Scientist: A histidine in a loop, joined by another from a helix, marks the site on our target, a CAP domain-containing protein from Croceivirga.

The target sequence is: MKPNGLLLLFLVFLTVFTSCSKTELVEDEEIYETTALLTMSTSEEDLFNMVNTHRVEMGLNKLEFSSEAYKYAEEHNEYMIEQNKLSHDFFSSRASNLSNETGAVYVGENVAKEYNTNLGAFQGWYNSPPHRKTMEGEFTHAAVSIVVSPRGVPYFTQIFYRK

The starting minibinder, 71 residues long, is: MAEALAQFMFLNGGTIVIEAWAEDEEEAEEIIEEILEDVEELYPGEEIEVEVEVEEEDGYLKLTITFTFLR

Here is the predicted structure of the unmutated complex.
Amino acid sequence: MKPNGLLLLFLVFLTVFTSCSKTELVEDEEIYETTALLTMSTSEEDLFNMVNTHRVEMGLNKLEFSSEAYKYAEEHNEYMIEQNKLSHDFFSSRASNLSNETGAVYVGENVAKEYNTNLGAFQGWYNSPPHRKTMEGEFTHAAVSIVVSPRGVPYFTQIFYRK
Amino acid sequence: MAEALAQFMFLNGGTIVIEAWAEDEEEAEEIIEEILEDVEELYPGEEIEVEVEVEEEDGYLKLTITFTFLR
């Protein structure tokens, strides 16, 4: 069907086609990471960054965001809203589940409510020795959840862990 | 309003240590009871030794609850 020159044209077409297919496959795999990064609100990211700014100022390591810890922090905020009460109820269950999912060997938790600003919540924890010790603890990962109740009251949960 | 802080440590070798802070003895008793109930529900049917230590720290009562799994 084809002279030797036409055979070379077939090889060129095959090469170009193969290159396009590879590029498309790589892009699909990266969507997973982008979706994971969209789990925090702007307000939650702001407070998470305040904690890391403080840690760096103290000469401590910066914490990585954990979607696993975020899920549990959000669930606990919803529980506290239902109870209309701050608590660490079921902390052992959250810590155990987090350990099973991530390999965490050490978990810390801070809660607060009724602060109208992220800075207010952060300063509330900073000025309380037990809460400050948790934010300054030997951790590798963290998350912060902020949930506003139907009555307009903000609830805050920080979860920290070390792998 | 009283705020409770809990720290949870998994130690390899079958020991769990929970630290919490209470403002007074009444809150401490409530926190201890809740932590004991949570751990019993989490590990039903396990033989567990429980030690509770209470000490004053920075104007708070620091609670240290140690669970040792017996096999």

How do they meet?

Colleague: All the structures and outcomes we discuss are computed, and none is measured. That loop histidine, target His88, hydrogen-bonds to the backbone of Leu5 in the binder's first strand. The binder's helix lies along the target from Asp89 to Ser96, while binder Trp21 and Tyr60 rest against target Pro130.

Scientist: What happens with p.Met1Leu at the binder's tip and p.Glu34Phe in its helix?

Colleague: Predicted affinity falls, so we keep the starting design. Met1 only grazes target Lys113, and Glu34 sits near the similarly negative target Asp89. Removing that repulsion sounds helpful, but the variant cannot be placed reliably, and neither substitution can be blamed alone.

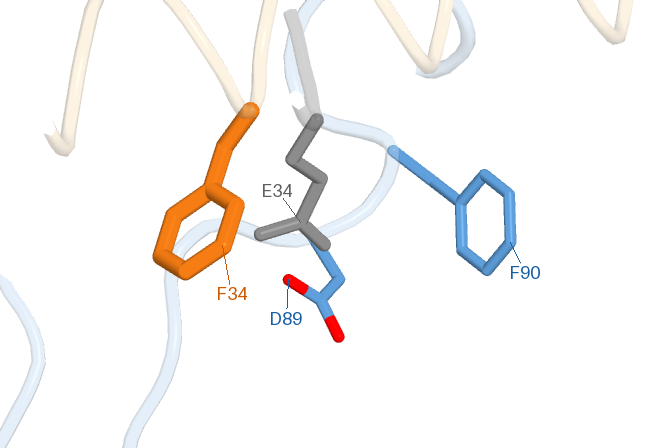
Binder p.Glu34Phe near target Asp89 and Phe90, with the old side chain gray, the new one orange and target residues blue. The close-ups each come from a single predicted structure, whose polar contacts are dashed; the description keeps to bonds found in a majority of the models.

Scientist: What about p.Ile18Leu in the second strand, with p.Tyr43Gln in a loop?

Colleague: The calculation disfavors the pair, and it is dropped. Ile18 brushes target Ser92, whereas Leu18 settles against target Phe91. Gln43, however, loses the tyrosine's hydrogen bond to target Ser96 and finds no lasting replacement, perhaps because its reach is shorter.

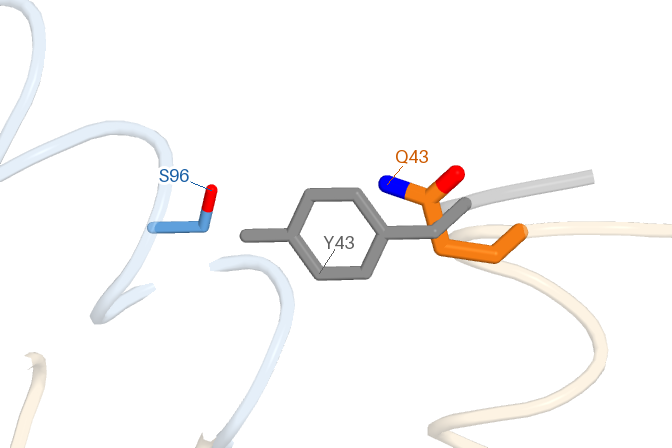
Binder p.Tyr43Gln beside target Ser96.

Scientist: And p.Gln7Ile, in the first strand?

Colleague: Predicted affinity is about the same, so Gln7 stays. Glutamine skims target Phe91, Val107 and Gly108. Isoleucine leans on target Tyr106, and the binder shifts, bringing its Glu3 against target Val111, with no evident net benefit.

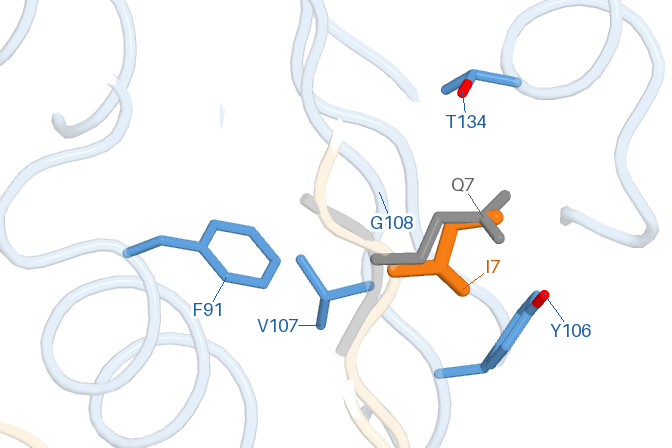
Binder p.Gln7Ile with target Phe91, Tyr106, Val107 and Gly108.

Scientist: How does p.Leu42Met fare in the helix?

Colleague: The calculation has no real preference, and Leu42 remains. Both hydrophobic side chains lie against target Ser92 and Ser93, so they seem to do the same job. A new backbone hydrogen bond from binder Glu3 to target His131 does not tip the balance.

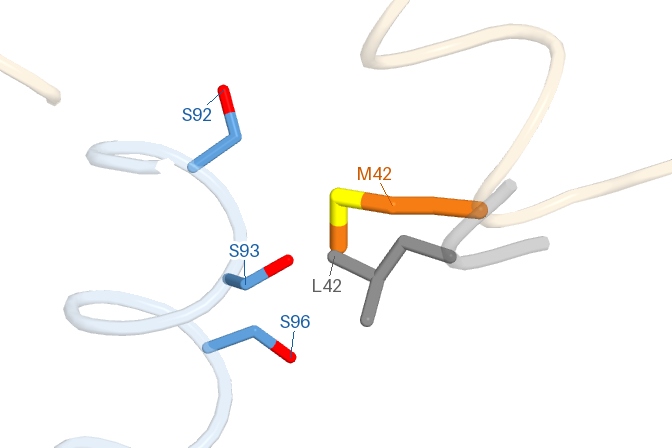
Binder p.Leu42Met beside target Ser92, Ser93 and Ser96.

Scientist: What does p.Ala6Tyr do in the first strand?

Colleague: It leaves predicted affinity roughly level and is not kept. Alanine hardly reaches target His88 and Glu109, while the tyrosine rests on target Pro130 and Thr134. There appears to be room here, but filling it is not enough.

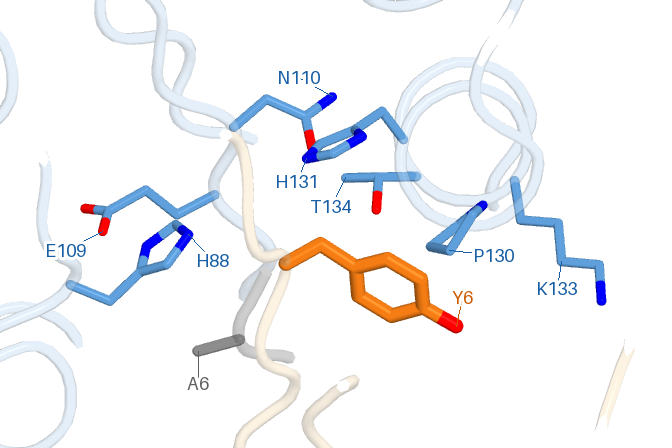
Binder p.Ala6Tyr with target His88, Glu109, Pro130 and Thr134.

Scientist: And p.Phe8Pro with p.Phe10Glu, along the same strand?

Colleague: That variant is expected to be a much weaker binder, and we discard it. Phe8 lightly contacts target Phe91, Tyr106 and Val107, and Phe10 grazes target Val105 and Tyr106. Afterwards, no dependable binding arrangement emerges. Proline lacks a backbone NH and often disrupts strands, which makes it a suspect, though the pair does not isolate it.

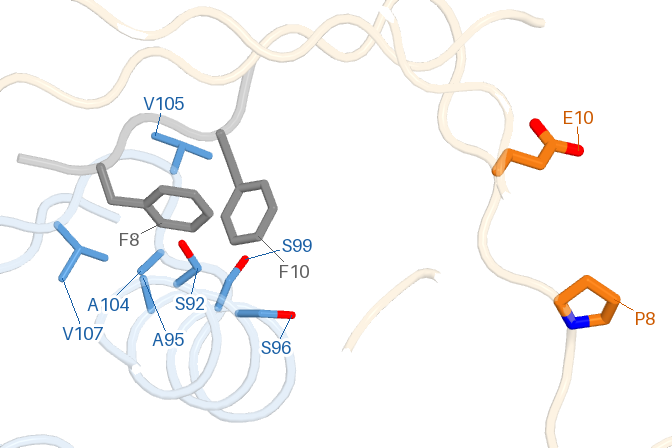
Binder p.Phe8Pro and p.Phe10Glu, laid onto the earlier design's pose, with target Ala95, Ser99, Val105 and Val107.

Scientist: Suppose we combine p.Leu5Ile in the strand with p.Asp38Glu in the helix?

Colleague: Predicted affinity is lower, so neither is carried forward. Ile5 retains the backbone bond to target His88, adds others to target His131 and Val111, and nestles against target Leu86. Glu38, like aspartate, touches target Phe90 and bonds to its backbone. These contacts do not explain the decline.

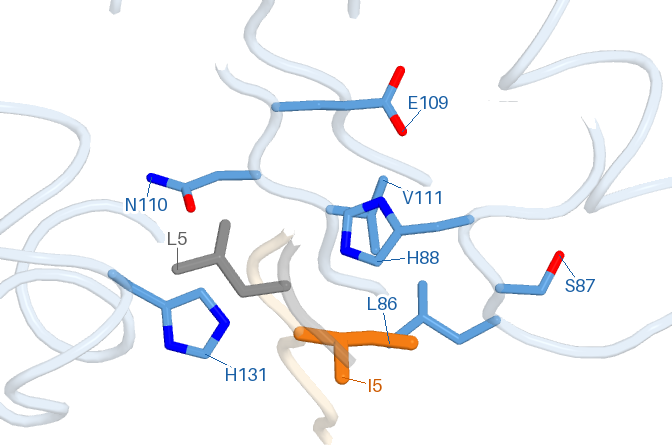
Binder p.Leu5Ile with target Leu86, His88, Val111 and His131.

Scientist: What about p.Asp38Met alone?

Colleague: Predicted affinity falls sharply, leaving the start as the best design so far. Methionine cannot reproduce aspartate's hydrogen bond to the backbone of target Phe90, and the binder's placement becomes uncertain. A long, nonpolar side chain probably suits this spot poorly.

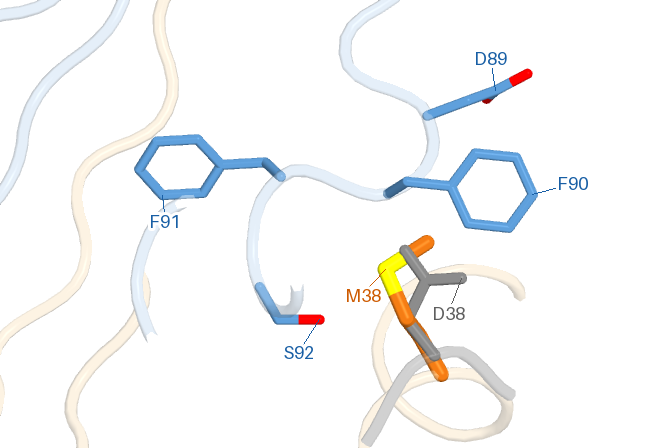
Binder p.Asp38Met near target Asp89, Phe90, Phe91 and Ser92.

Scientist: And p.Glu3Asp with p.Ala6Ser, both in the first strand?

Colleague: Predicted affinity hardly moves, and neither is adopted. Asp3 keeps glutamate's contact with target Leu86 and pairs its backbone with target Lys113. Where alanine makes only glancing contact, Ser6 hydrogen-bonds to target Asn110 and Thr134, and through its backbone to target His88 and His131. New bonds need not pay off, possibly because polar groups must give up water to form them.

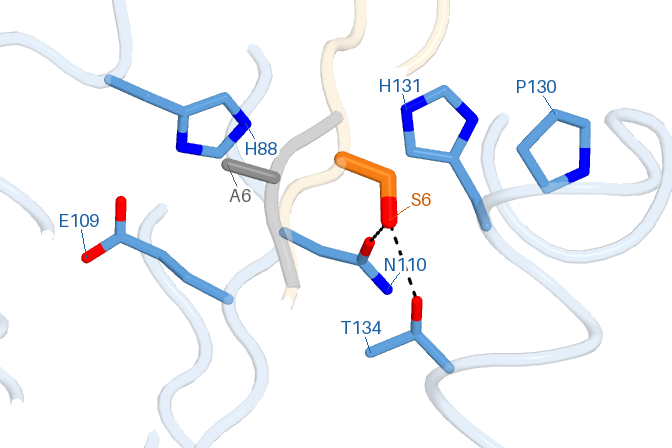
Binder p.Ala6Ser, with the old binder laid onto the new pose, near target His88, Asn110, His131 and Thr134.

Scientist: How does p.Asp38Asn fare?

Colleague: Predicted affinity rises, making this the best design so far. Asn38 still touches target Phe90, but trades the bond to its backbone for bonds to the backbones of target Ser92 and Ser93 and the Ser93 side chain. Binder Glu34 takes over the Phe90 bond, while binder Asp58 loses its salt bridge to target Lys133. A neutral amide can both donate and accept hydrogen bonds, and shedding a negative charge near target Asp89 may also help.

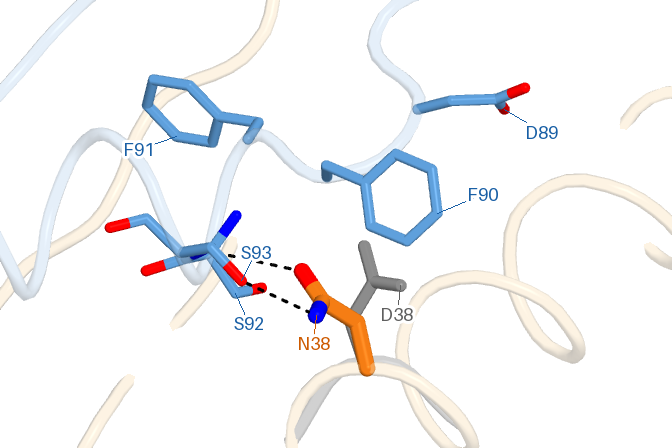
Binder p.Asp38Asn with target Asp89, Phe90, Ser92 and Ser93.

Scientist: From there, what about p.Met9Arg in the strand with p.Asn38Asp?

Colleague: The pair is strongly disfavored by the calculation and set aside. Met9 lies against target Phe91, Ser92 and Ala95 and pairs its backbone with target Val107. Arginine instead bonds to target Tyr106, and the binder shifts, losing its backbone pairing with target Lys113. Asp38 also gives up the serine hydrogen bonds. Undoing the earlier gain probably contributes, but arginine's share is unknown.

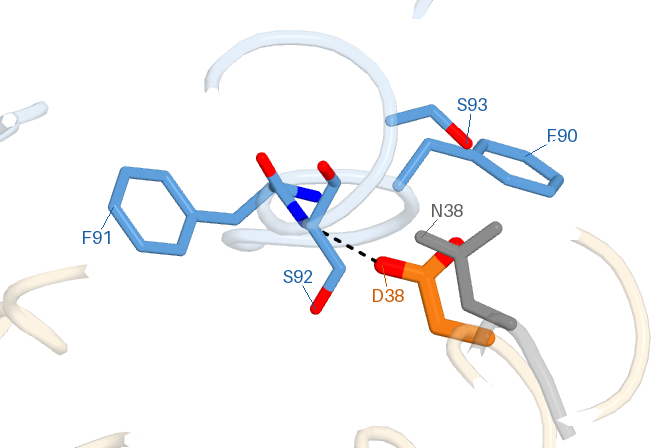
Binder p.Asn38Asp beside target Phe90, Ser92 and Ser93.

Scientist: What comes of p.Ala6Thr with p.Phe8Val?

Colleague: This variant is expected to be a stronger binder, and both substitutions are kept. Thr6 preserves the backbone bonds that Ala6 now makes to target His88 and His131, adding bonds to target Asn110, Thr134 and the Glu109 backbone. Phe8 contacts target Tyr106, Lys133, Thr134 and Phe139, whereas the smaller valine meets Tyr106 and Gly108. Binder Tyr60 also gains a bond to target Ser128. Both new residues are beta-branched, which may steady the strand, but neither earns the credit alone.

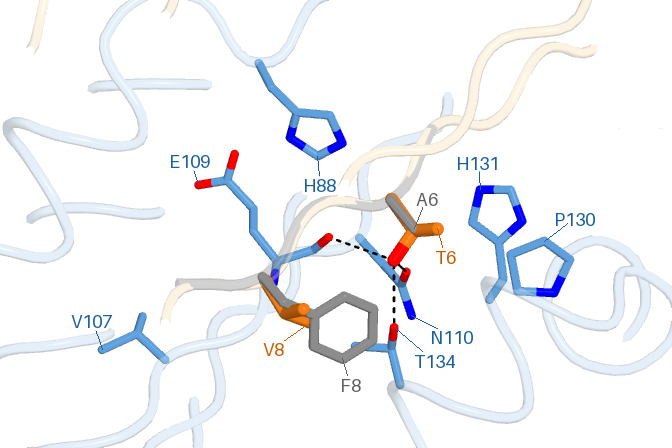
Binder p.Ala6Thr and p.Phe8Val with target His88, Glu109, Asn110, His131 and Thr134.

Scientist: And p.Phe10Tyr?

Colleague: Predicted affinity is essentially unchanged, so it is not taken up. Either ring rests against target Tyr106, and the added hydroxyl finds no new partner.

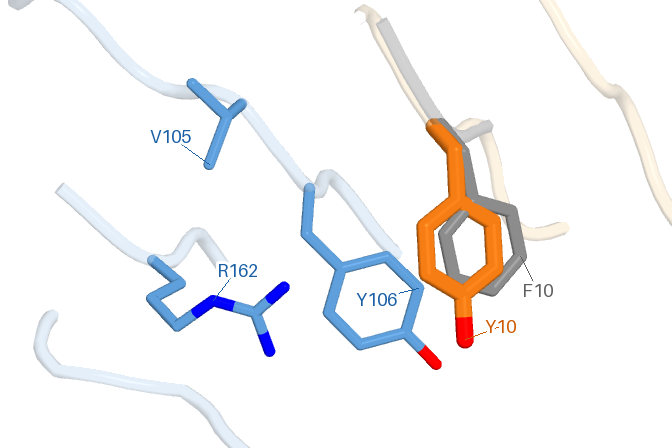
Binder p.Phe10Tyr near target Val105, Tyr106 and Arg162.

Scientist: What does p.Asn38Met do?

Colleague: Predicted affinity is far lower, and Asn38 stays. Methionine still touches target Phe90 and Ser92, but the hydrogen bonds to the serines disappear. So do those from binder Glu34 to target Phe90 and binder Tyr60 to target Ser128. Again, a long, greasy chain seems ill matched to this polar patch.

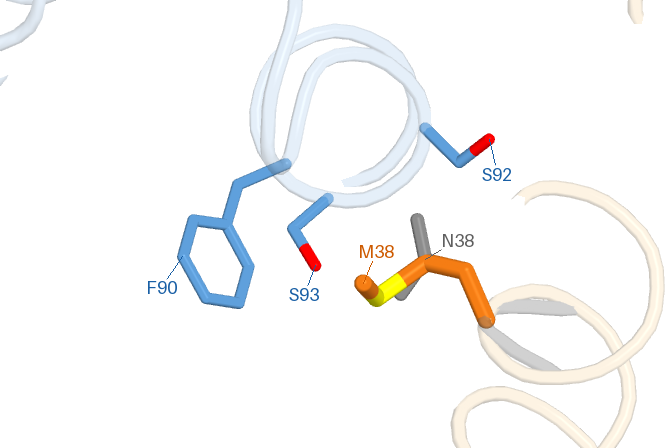
Binder p.Asn38Met, with the old binder laid onto the new pose, beside target Phe90, Ser92 and Ser93.

Scientist: How about p.Leu5Gly in the first strand?

Colleague: It is favored by the calculation and becomes the best design so far. Glycine gives up leucine's packing against target Leu86, Ser87, His88 and Val111, yet keeps the backbone bonds to target His88, His131 and Val111. The contacts alone do not explain the gain. Perhaps the backbone does the work here and settles more easily without a side chain.

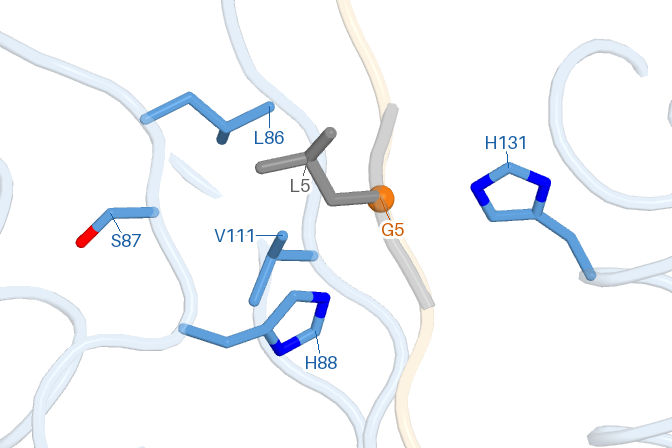
Binder p.Leu5Gly with target Leu86, Ser87, His88, Val111 and His131.

Scientist: And p.Ala4Ile with p.Phe10Glu, in that same strand?

Colleague: Predicted affinity is higher, and both are carried forward. Ala4 touches only target His131, while isoleucine also reaches target Ala112, Tyr115 and Trp125. Glu10 lies against target Tyr106 as phenylalanine does, and binder Glu3 moves its packing from target Lys113 to Leu86. Filling the largely aromatic pocket is a plausible cause, though not an isolated one. Glutamate's acceptability here also adds to the suspicion of proline in the earlier pair.

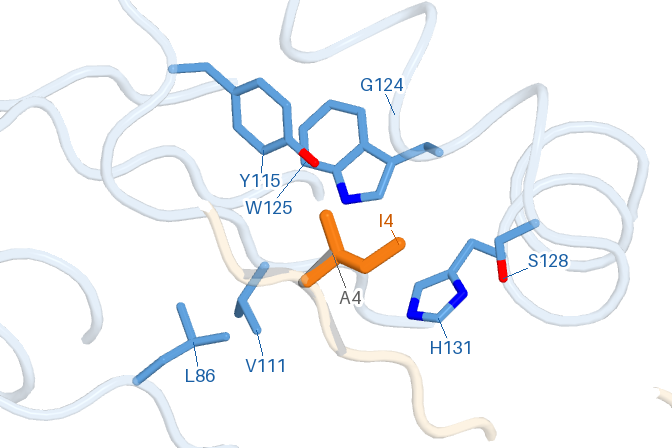
Binder p.Ala4Ile with target Tyr115, Trp125 and His131.

Scientist: What about p.Asn38Ser with the loop substitution p.Asp58Gln?

Colleague: The calculation rates it about equal, so neither is kept. Ser38 loses asparagine's hydrogen bonds and only skims target Phe90 and Ser92. Gln58 touches target Pro129 just as aspartate does, and binder Lys62 comes near the similarly positive target Lys133. Unless the substitutions offset each other, being small, polar and neutral may matter more at position 38 than any particular bond.

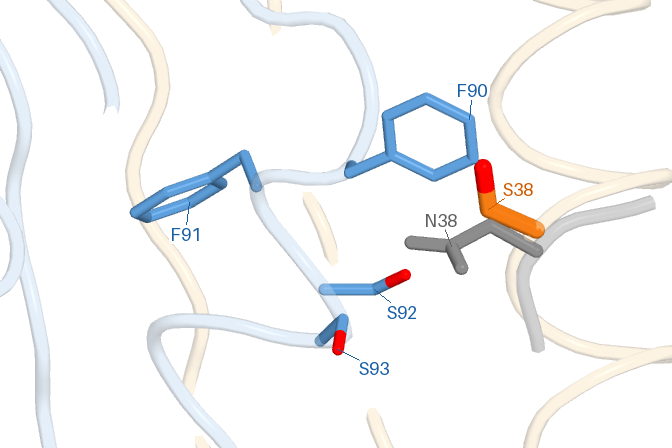
Binder p.Asn38Ser beside target Phe90, Ser92 and Ser93.

Scientist: And p.Glu34Asn in the helix?

Colleague: Predicted affinity holds about steady, and Glu34 remains. Asparagine replaces the repulsion with target Asp89 by a hydrogen bond, but gives up the bond to the target Phe90 backbone. Binder Asn38 picks that up while losing its hold on target Ser92 and the Ser93 backbone, so gains and losses may cancel.

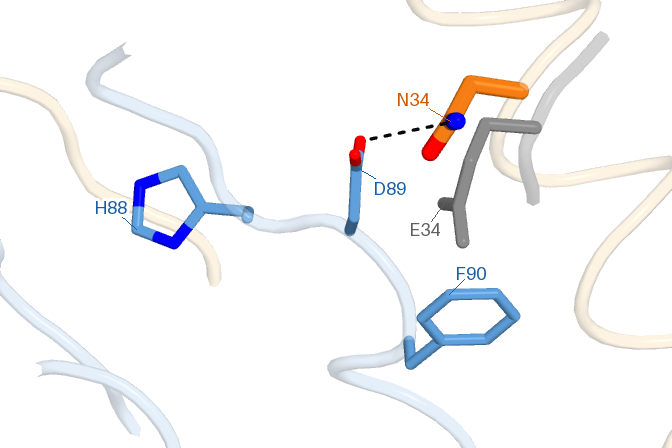
Binder p.Glu34Asn near target His88, Asp89 and Phe90.

Scientist: Which design comes out best overall?

Colleague: The one carrying p.Ala4Ile, p.Leu5Gly, p.Ala6Thr, p.Phe8Val, p.Phe10Glu and p.Asp38Asn. Its predicted affinity is far higher than the starting design's, and its interface is modelled with confidence.

Its sequence is: MAEIGTQVMELNGGTIVIEAWAEDEEEAEEIIEEILENVEELYPGEEIEVEVEVEEEDGYLKLTITFTFLR

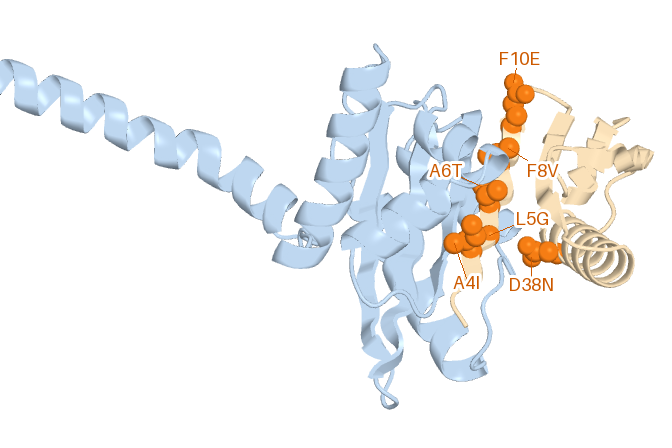
The whole final complex, with the target pale blue, the binder pale orange and side chains that differ from the start as orange spheres.

Scientist: So what does this target want from a binder?

Colleague: The predictions favor a strand that pairs with the target's backbone, with binder positions 3, 5, 7, 9 and 11 meeting target Lys113, Val111, Glu109, Val107 and Val105. Along it, they favor glycine at 5, whose backbone engages target His88 and His131. They also favor hydrophobic isoleucine at 4 against target Tyr115 and Trp125, hydrogen-bonding threonine at 6 and compact valine at 8, although the evidence for those comes from paired substitutions. Binder position 10 accepts an aromatic ring or glutamate against target Tyr106.

On the binder's helix, the predictions favor a small, neutral, polar residue at 38 facing target Phe90, Ser92 and Ser93, with asparagine best supported, and accept leucine or methionine at 42. They argue clearly against methionine at 38 and prefer to avoid a negative charge there. Less certainly, since each comes with another substitution, they discourage proline at 8, arginine at 9, phenylalanine at 34 and giving up binder Tyr43, which bonds to target Ser96.